Binding a BTB domain-containing protein from Caenorhabditis with a 72-residue minibinder

The chemical problem here is a mixed surface. The target offers apolar ground at Phe27, Phe85 and Leu87 and along the loop from Ile36 to Ala39, but charged Asp25, Arg29, Glu33 and Asp89 are scattered around it, and some backbone groups are open to hydrogen bonding. A binder has to cover the greasy parts and still give the polar parts suitable partners. Structures and effects alike are computed, not measured: every effect below comes from how a structure prediction model rates the interface. Whether any of these designs really binds is unknown.

Target sequence: MTDIVKLNIGGSIFQTTKSTLTKFDGFFRTMFETGIPVARDDSGAVFVDRDPTHFRLILNFMRDGDVDLQKYLEDVTEIQKEAVFYLLDGLVELCKKRQTAEDELKTKK
Starting binder: MSEEEKRKREAVDAAIQILKDLYNSGEFVDNPMVNQDILREALKIVKESGGDIEEFEKRAKEVLEEAKKKLQ

The two are predicted to dock like this:
Amino acid sequence: MTDIVKLNIGGSIFQTTKSTLTKFDGFFRTMFETGIPVARDDSGAVFVDRDPTHFRLILNFMRDGDVDLQKYLEDVTEIQKEAVFYLLDGLVELCKKRQTAEDELKTKK
Amino acid sequence: MSEEEKRKREAVDAAIQILKDLYNSGEFVDNPMVNQDILREALKIVKESGGDIEEFEKRAKEVLEEAKKKLQ
Repeated sequence: MTDIVKLNIGGSIFQTTKSTLTKFDGFFRTMFETGIPVARDDSGAVFVDRDPTHFRLILNFMRDGDVDLQKYLEDVTEIQKEAVFYLLDGLVELCKKRQTAEDELKTKK
Repeated sequence: MSEEEKRKREAVDAAIQILKDLYNSGEFVDNPMVNQDILREALKIVKESGGDIEEFEKRAKEVLEEAKKKLQ
């Protein structure tokens, strides 16, 4: 059975499942596991006051536990900021590994 | 119990106290955006220490359920 959850991220609507949102430790899982009263818009969607630009990638990480950052090289810093906000340590580490791999191709001299 | 395990437990205790302080302030039910911010900060404390997140969530749920009963 699937509990559909509607999210309003900075005015953009996303829909997913409670199972997806609680799969990994992070902001959404703790929100649902604790039952803390949260902000909702007029439609009843859980409201989070963040820029939605990278939120589809955030959701895909929560769905899969992984994400391909090769297509988002110029955005990795912004993606990392959102991963930090949502406390998704796995995604933060993926972002750091991508940055470290590029830095290791050059040696300071 | 190791000193590292004590620090992790103390971090969970501190995070729980943050939620209790929110409840005692009386703002809990009137400002759900504050609730979200405080929860995020409490969770961050536990995660940065390497503390037990499941224990934090369980204890936080108990605190919040108790608070909901008192705010009828």

In the starting model, binder helix 2 supplies most of the contacts, helix 3 covers the target's Arg29, Thr30 and Thr34, and Phe28, in the loop before helix 2, rests on the target's Pro37. Each variant below is built on the best design so far, "the incumbent".

1. The first variant has arginine in place of Lys44 and glycine in place of Ala60. Lys44, on helix 2, lies against the target's Leu87; Ala60, on helix 3, touches the target's Thr34. Verdict: a better binder, by prediction, so both substitutions are carried forward. Arg44 keeps the Leu87 contact, while Gly60 has almost no contact with Thr34. Nearby, the binder's Tyr23 now reaches the target's Ile36, and Leu64 moves from Thr34 and Ile36 to Gly35 and Pro37. The smaller residue at 60 may allow that resettling, but the two substitutions arrive together and neither can be credited alone.

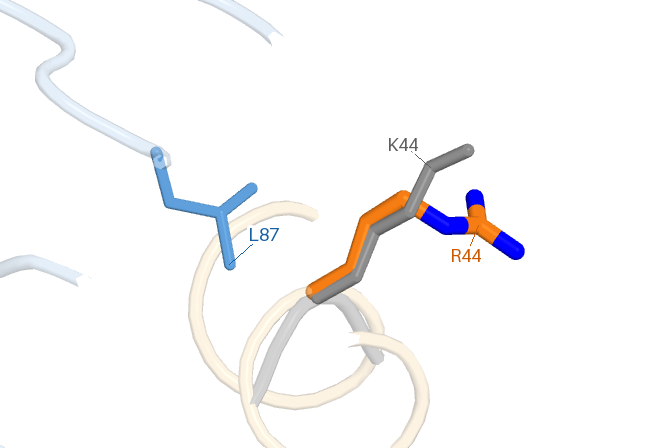
Arginine in place of Lys44 (old side chain gray, new one orange) beside the target's Leu87 (blue). Only one of the repeated predictions is pictured each time, with dashes for its possible hydrogen bonds; the text counts only contacts that most of the models share.

2. Next come alanine in place of Leu39 and glycine in place of Arg40, neighbors on helix 2. Leu39 packs against the target's Thr30, Met31 and Ile36; Arg40 lies on Phe27 and Phe85 and hydrogen-bonds to the backbone of Phe85. Variant against incumbent, on predicted binding: a large advantage to the incumbent, which stays. Ala39 keeps only Ile36, and Gly40 has just a marginal contact with Leu87. The likely reason is simple loss of side chain, though the pair can't be split into separate costs.

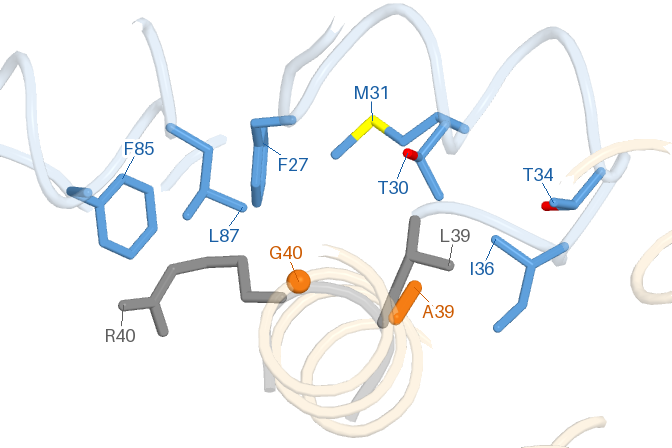
Alanine in place of Leu39 and glycine in place of Arg40, with the target's Phe27, Thr30, Met31, Thr34, Ile36, Phe85 and Leu87.

3. This variant has phenylalanine in place of Ile53, a helix 3 residue that sits against the target's Asp25. Predicted binding drops sharply, and the incumbent stays. Phe53 still touches Asp25 and adds Arg29, so its own contacts don't explain the fall. Elsewhere, Leu39 loses Ile36 and Leu43 loses Thr30, so the bulkier ring may be disturbing its surroundings.

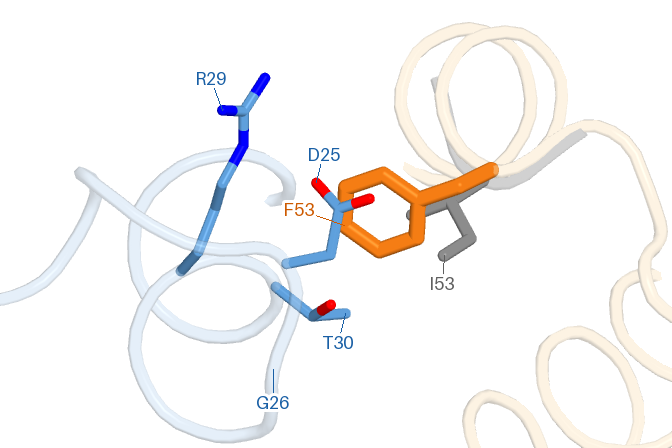
Phenylalanine in place of Ile53, with the target's Asp25, Gly26, Arg29 and Thr30.

4. Here leucine stands in place of Glu57, on helix 3. Glu57 forms a salt bridge with the target's Arg29, hydrogen-bonds to Thr30 and packs on Thr30 and Glu33, although its negative charge also lies close to Asp25 and Glu33. With the substitution, the binder is predicted to hold the target more loosely than the incumbent does, and the incumbent stays. Leu57 still covers Arg29, Thr30 and Glu33, but it has neither charge nor hydrogen bond to offer. Losing that polar pairing probably outweighs relief from the nearby acids.

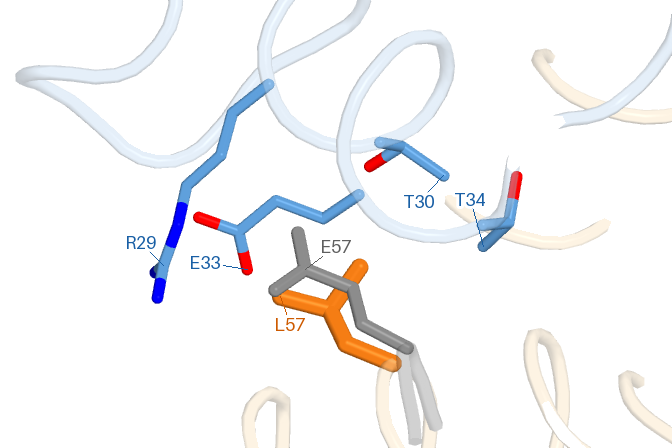
Leucine in place of Glu57, with the target's Arg29, Thr30, Glu33 and Thr34.

5. Two helix 3 positions change: leucine in place of Glu54 and glutamine in place of Lys61. Glu54 forms a salt bridge with the target's Arg29, and Lys61 packs on Thr34. Verdict: an equivalent binder, as predicted, and the incumbent is kept. Leu54 has only marginal contact with Arg29, while Gln61 stays on Thr34. The Glu54 salt bridge may matter little, perhaps because Glu57 also pairs with Arg29, but opposing effects from the two substitutions could equally cancel.

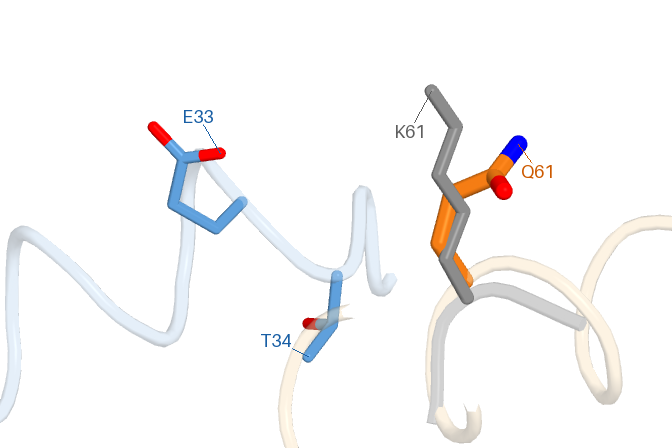
Glutamine in place of Lys61, with the target's Glu33 and Thr34.

6. The sixth variant has histidine in place of Leu39, the helix 2 residue set against the target's Thr30, Met31 and Ile36. Histidine or leucine here, on predicted binding: advantage to leucine, so the incumbent stays. His39 still meets Thr30 and Ile36 but gives up Met31. A more polar ring is probably a poorer match for this largely apolar spot.

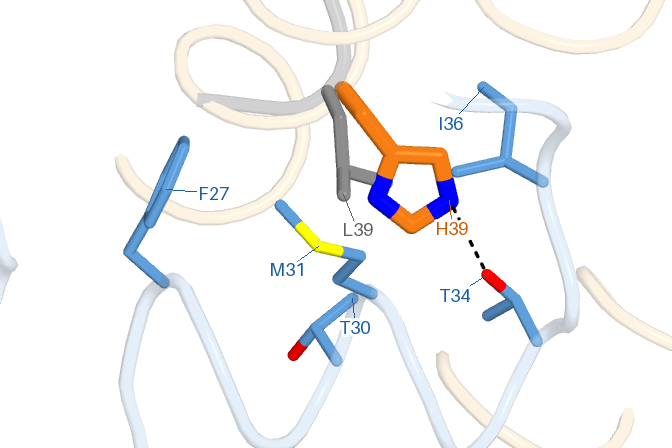
Histidine in place of Leu39, with the target's Phe27, Thr30, Met31, Thr34 and Ile36.

7. Position 57 on helix 3 changes again, this time to isoleucine in place of Glu57, with the same salt bridge to the target's Arg29 and hydrogen bond to Thr30 at stake. Predicted binding drops, and the incumbent remains. Ile57 packs on Arg29 and Glu33 but loses Thr30 altogether. As with leucine, an apolar side chain can cover Arg29 without answering its charge, which is the probable cost.

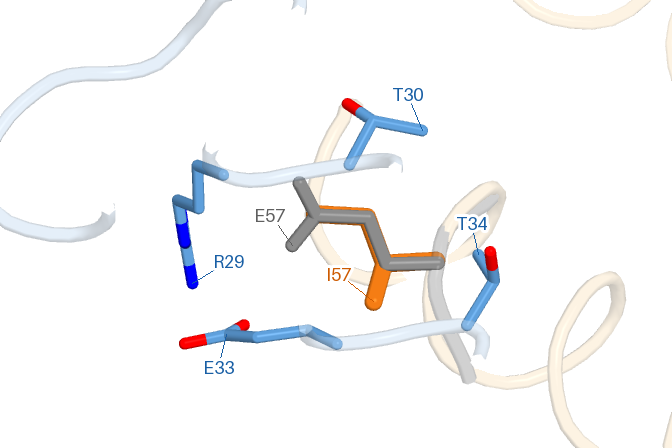
Isoleucine in place of Glu57, with the target's Arg29, Thr30, Glu33 and Thr34.

8. Now isoleucine in place of Tyr23, on helix 1, comes with tyrosine in place of Arg40, on helix 2. Tyr23 touches the target's Ile36; Arg40 covers Phe27 and Phe85 and hydrogen-bonds to the backbone of Phe85. The model expects this binder to grip the target less tightly than the incumbent, which stays. Ile23 has no lasting contact with the target. Tyr40 packs on Phe27, Phe85 and Leu87 but lacks the hydrogen bond. Either loss could be responsible, and the pair doesn't say which.

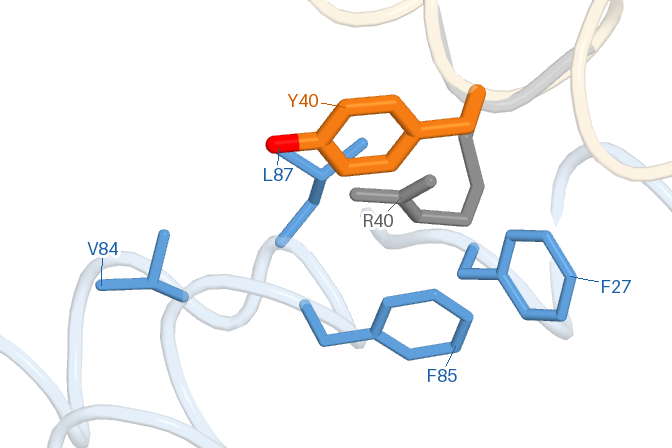
Tyrosine in place of Arg40, with the target's Phe27, Val84, Phe85 and Leu87.

9. Two helix 2 substitutions follow: methionine in place of Pro32 and histidine in place of Leu43. Pro32 packs on the target's Val38 and Ala39, and Leu43 on Gly26, Thr30 and Leu87. Verdict: a poorer binder, according to the prediction, and the incumbent stays. Met32 adds Pro37, while His43 keeps its old contacts and gains hydrogen bonds to Asp25 and Thr30. The direct contacts therefore don't account for the result. Burying a more polar ring at 43 may carry a cost, but that is only a guess with two changes in play.

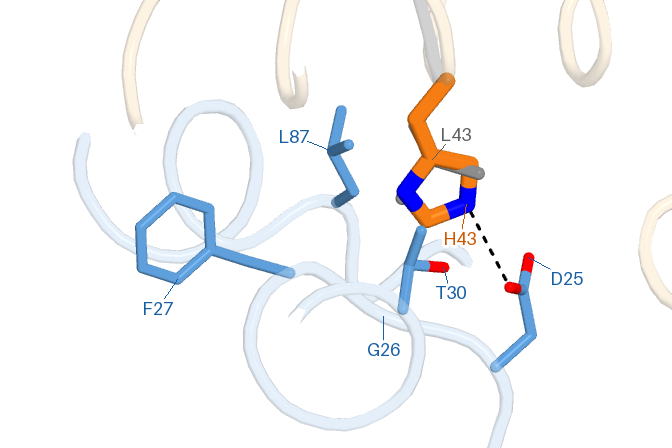
Histidine in place of Leu43, with the target's Asp25, Gly26, Phe27, Thr30 and Leu87.

10. This variant has tryptophan in place of Phe28, the loop residue resting on the target's Pro37. Tryptophan against phenylalanine, on predicted binding: advantage to tryptophan, which is carried forward as part of the new incumbent. Trp28 still packs on Pro37, and no other contact changes. The larger aromatic surface probably suits the proline better.

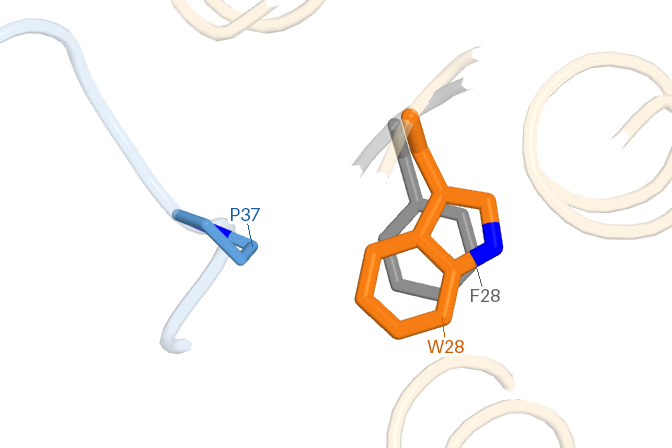
Tryptophan in place of Phe28, with the target's Pro37.

11. Leucine in place of Pro32, at the start of helix 2, is paired with proline in place of Glu57, on helix 3. Pro32 lies on the target's Val38 and Ala39; Glu57 holds Arg29 and Thr30. Predicted binding falls, so the incumbent stays. Leu32 adds Pro37 to its contacts, but Pro57 keeps only Glu33. Loss of the polar contacts at 57 is a plausible cause, and proline can also disrupt a helix, though the pairing leaves the shares unknown.

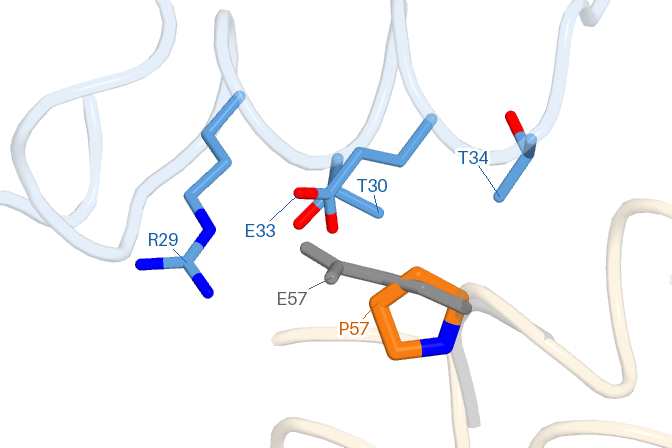
Proline in place of Glu57, with the target's Arg29, Thr30, Glu33 and Thr34.

12. Both substitutions here are on helix 3: valine in place of Phe56, which packs on the target's Thr30, and phenylalanine in place of Gly60, which only brushes Thr34. The binder is predicted to hold on far more loosely than the incumbent, which is kept. Val56 has no lasting contact with the target, while Phe60 now packs on Thr34. Tyr23 also loses Ile36, and Leu43 loses Thr30. One side chain shrinks as another grows, and the large drop may come from either or both.

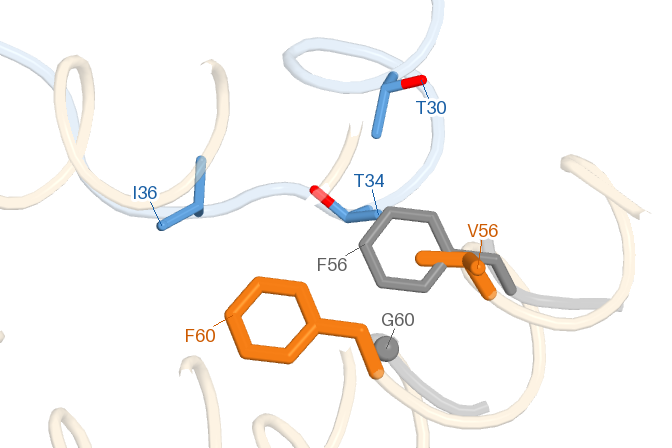
Phenylalanine in place of Gly60 and valine in place of Phe56, with the target's Thr30, Thr34 and Ile36.

13. Next is tyrosine in place of Leu64, near the end of the helix 3 contacts, where leucine packs on the target's Gly35 and Pro37. Verdict: an equivalent binder, on the model's estimate, and the incumbent stays. Tyr64 keeps both contacts, which fits the level result. The salt bridge between the binder's Glu54 and the target's Arg29 disappears at no visible cost.

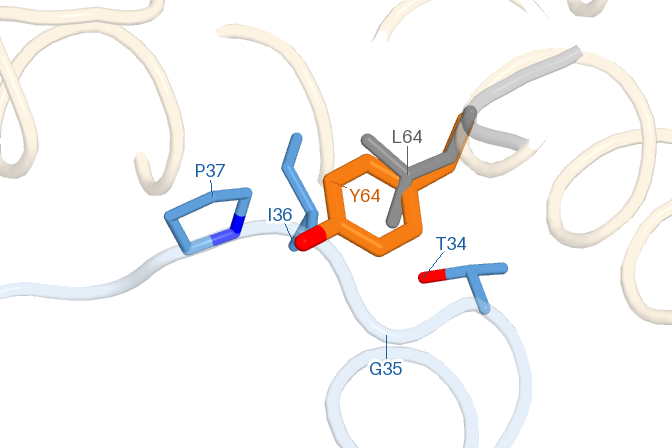
Tyrosine in place of Leu64, with the target's Thr34, Gly35, Ile36 and Pro37.

14. Arginine in place of Pro32 tests the start of helix 2, where proline packs on the target's Val38 and Ala39. Arginine versus proline, on predicted binding: a tie, so the incumbent stays. Arg32 keeps both contacts and adds Pro37, while the neighboring Gln36 no longer packs on Ala39. The long side chain can probably cover this spot without needing to be apolar.

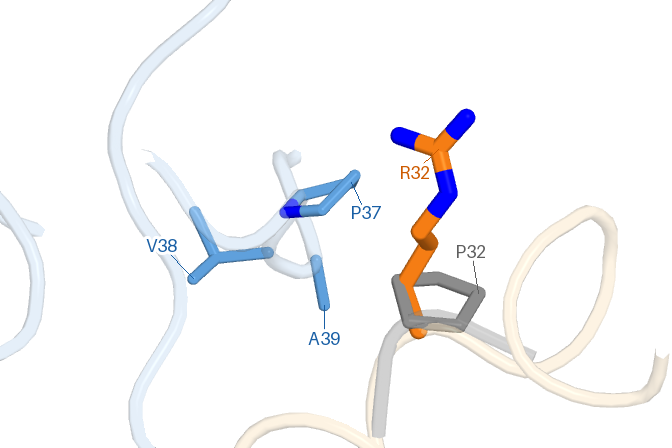
Arginine in place of Pro32, with the target's Pro37, Val38 and Ala39.

15. Two helix 3 substitutions come together: glutamine in place of Glu57 and phenylalanine in place of Leu64. Glu57 has its salt bridge to the target's Arg29 and hydrogen bond to Thr30; Leu64 packs on Gly35 and Pro37. Predicted binding drops, and the incumbent is retained. Gln57 keeps the hydrogen bond and the packing on Thr30 and Glu33 but, being neutral, cannot keep the salt bridge. Phe64 holds both old contacts. The missing charge is the likelier reason, though this pair doesn't prove it.

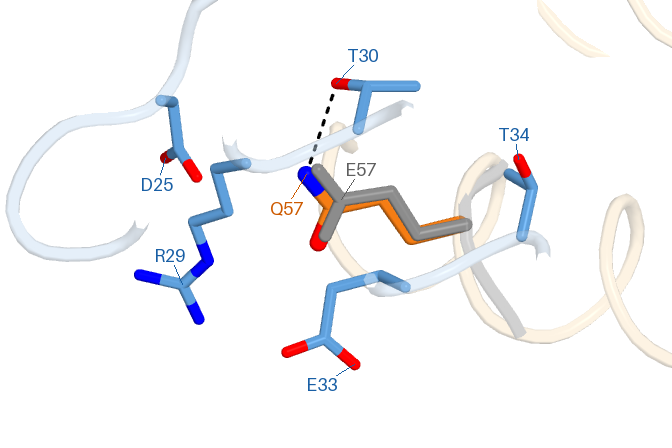
Glutamine in place of Glu57, with the target's Asp25, Arg29, Thr30, Glu33 and Thr34.

16. Here arginine in place of Leu22, on helix 1, joins asparagine in place of Leu43, on helix 2. Leu22 has only slight contact with the target's Ile36, whereas Leu43 packs on Gly26, Thr30 and Leu87. The prediction has this binder holding the target more loosely than the incumbent, which stays. Arg22 has no lasting contact. Asn43 hydrogen-bonds to Thr30 and to the backbone of Gly26, and still packs on Thr30 and Leu87. Those new hydrogen bonds may not repay the lost apolar bulk, but Arg22 could contribute too.

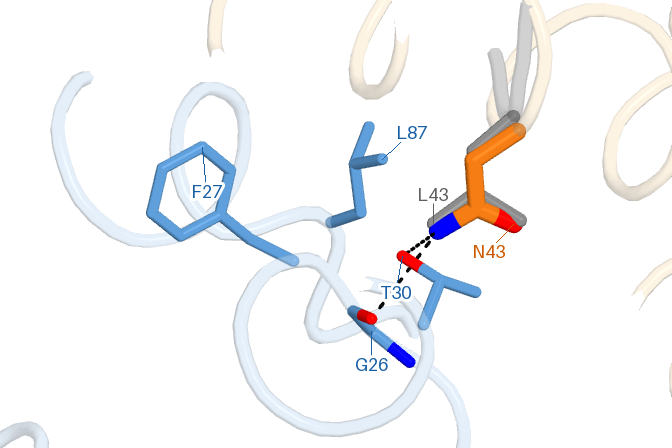
Asparagine in place of Leu43, with the target's Gly26, Phe27, Thr30 and Leu87.

17. This variant has phenylalanine in place of Tyr23, on helix 1, and proline in place of Lys47, late in helix 2. Tyr23 packs on the target's Ile36; Lys47 packs on Leu87, hydrogen-bonds to its backbone and forms a salt bridge with Asp89. Verdict: a weaker binder, in the model's view, and the incumbent stays. Phe23 keeps Ile36, but Pro47 has only marginal contact with Asp89. Loss of the lysine's charge and reach is the likelier cause, although the two substitutions are not separated.

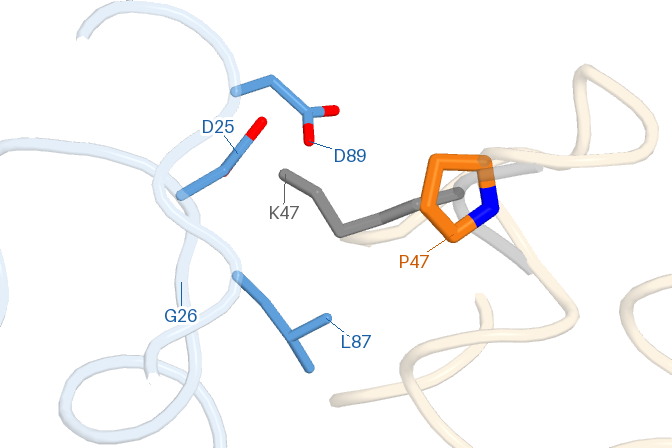
Proline in place of Lys47, with the target's Asp25, Gly26, Leu87 and Asp89.

18. Leucine in place of Arg44 changes the helix 2 residue that packs on the target's Leu87. Leucine set against arginine, on predicted binding: another tie, and the incumbent stays. Leu44 makes only marginal contact with Leu87, while Arg40 gains hydrogen bonds to the backbone of Val84 and Phe85. Those may offset the thinner contact at 44.

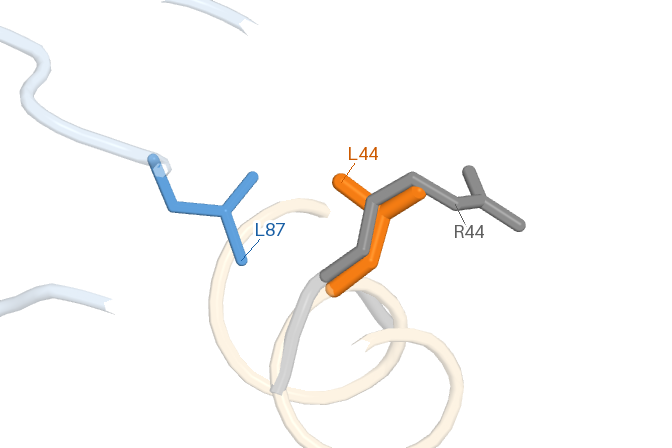
Leucine in place of Arg44, with the target's Leu87.

19. Tryptophan in place of Gln36 and valine in place of Leu39 both fall on helix 2. Gln36 packs on the target's Phe27, Val38 and Ala39 and hydrogen-bonds to the backbone of Ala39 and Phe47; Leu39 packs on Thr30, Met31 and Ile36. Predicted binding drops by a large margin, leaving the incumbent in place. Trp36 reaches Phe27, Phe47, Val48 and Asp49 but loses both hydrogen bonds, and Val39 no longer meets Met31. Lost polar pairing at 36 and lost bulk at 39 are both plausible causes, and they can't be separated here.

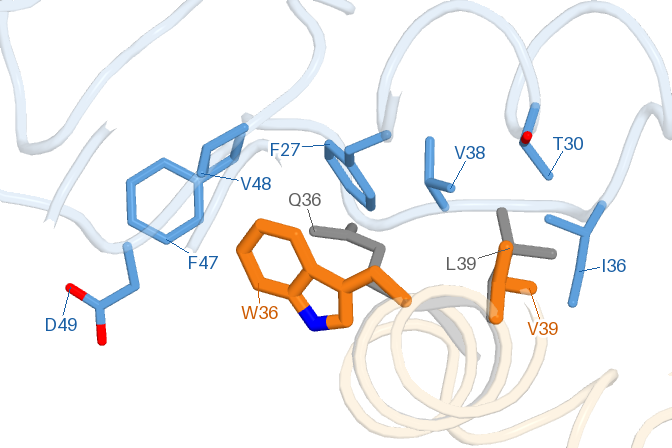
Tryptophan in place of Gln36 and valine in place of Leu39, with the target's Phe27, Thr30, Ile36, Val38, Phe47, Val48 and Asp49.

The best design overall is therefore the starting binder with Trp28, Arg44 and Gly60, and it is predicted to bind better than the start.

Final binder: MSEEEKRKREAVDAAIQILKDLYNSGEWVDNPMVNQDILREALRIVKESGGDIEEFEKRGKEVLEEAKKKLQ

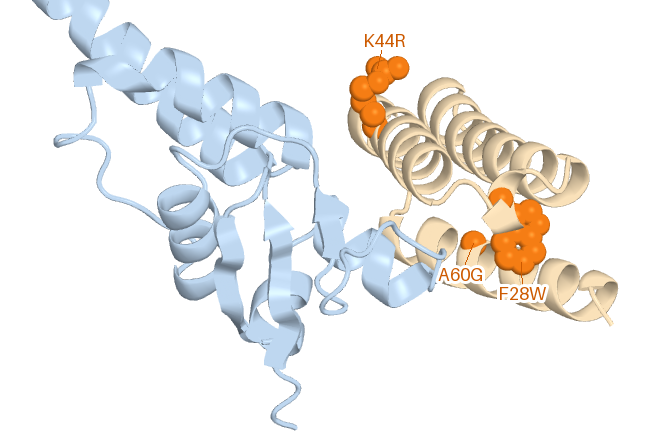
The whole final complex, target pale blue and binder pale orange, with the side chains that differ from the start shown as orange spheres.

What does this target want from a binder? The predictions favor a large aromatic at 28 against the target's Pro37, with tryptophan ahead of phenylalanine. They favor leucine at 39, facing Thr30, Met31 and Ile36: histidine alone costs binding, and alanine and valine appear only in pairs that do much worse. At 57 they favor glutamate, whose charge answers Arg29; leucine and isoleucine each lose out alone, and glutamine and proline do so in company. Isoleucine suits 53, where phenylalanine brings a large drop that the contacts don't fully explain.

The evidence is softer where substitutions came in pairs. It still leans toward keeping leucine at 43, arginine at 40, lysine at 47, glutamine at 36 and phenylalanine at 56. Positions 32, 44 and 64 look more forgiving, since arginine, leucine and tyrosine respectively leave predicted binding level there. The joint change at 54 and 61 is level too. Glycine at 60 belongs to the improved design, but its own share is unknown. The main things to avoid are apolar replacements for Glu57, a smaller or more polar residue at 39, and extra bulk at 53.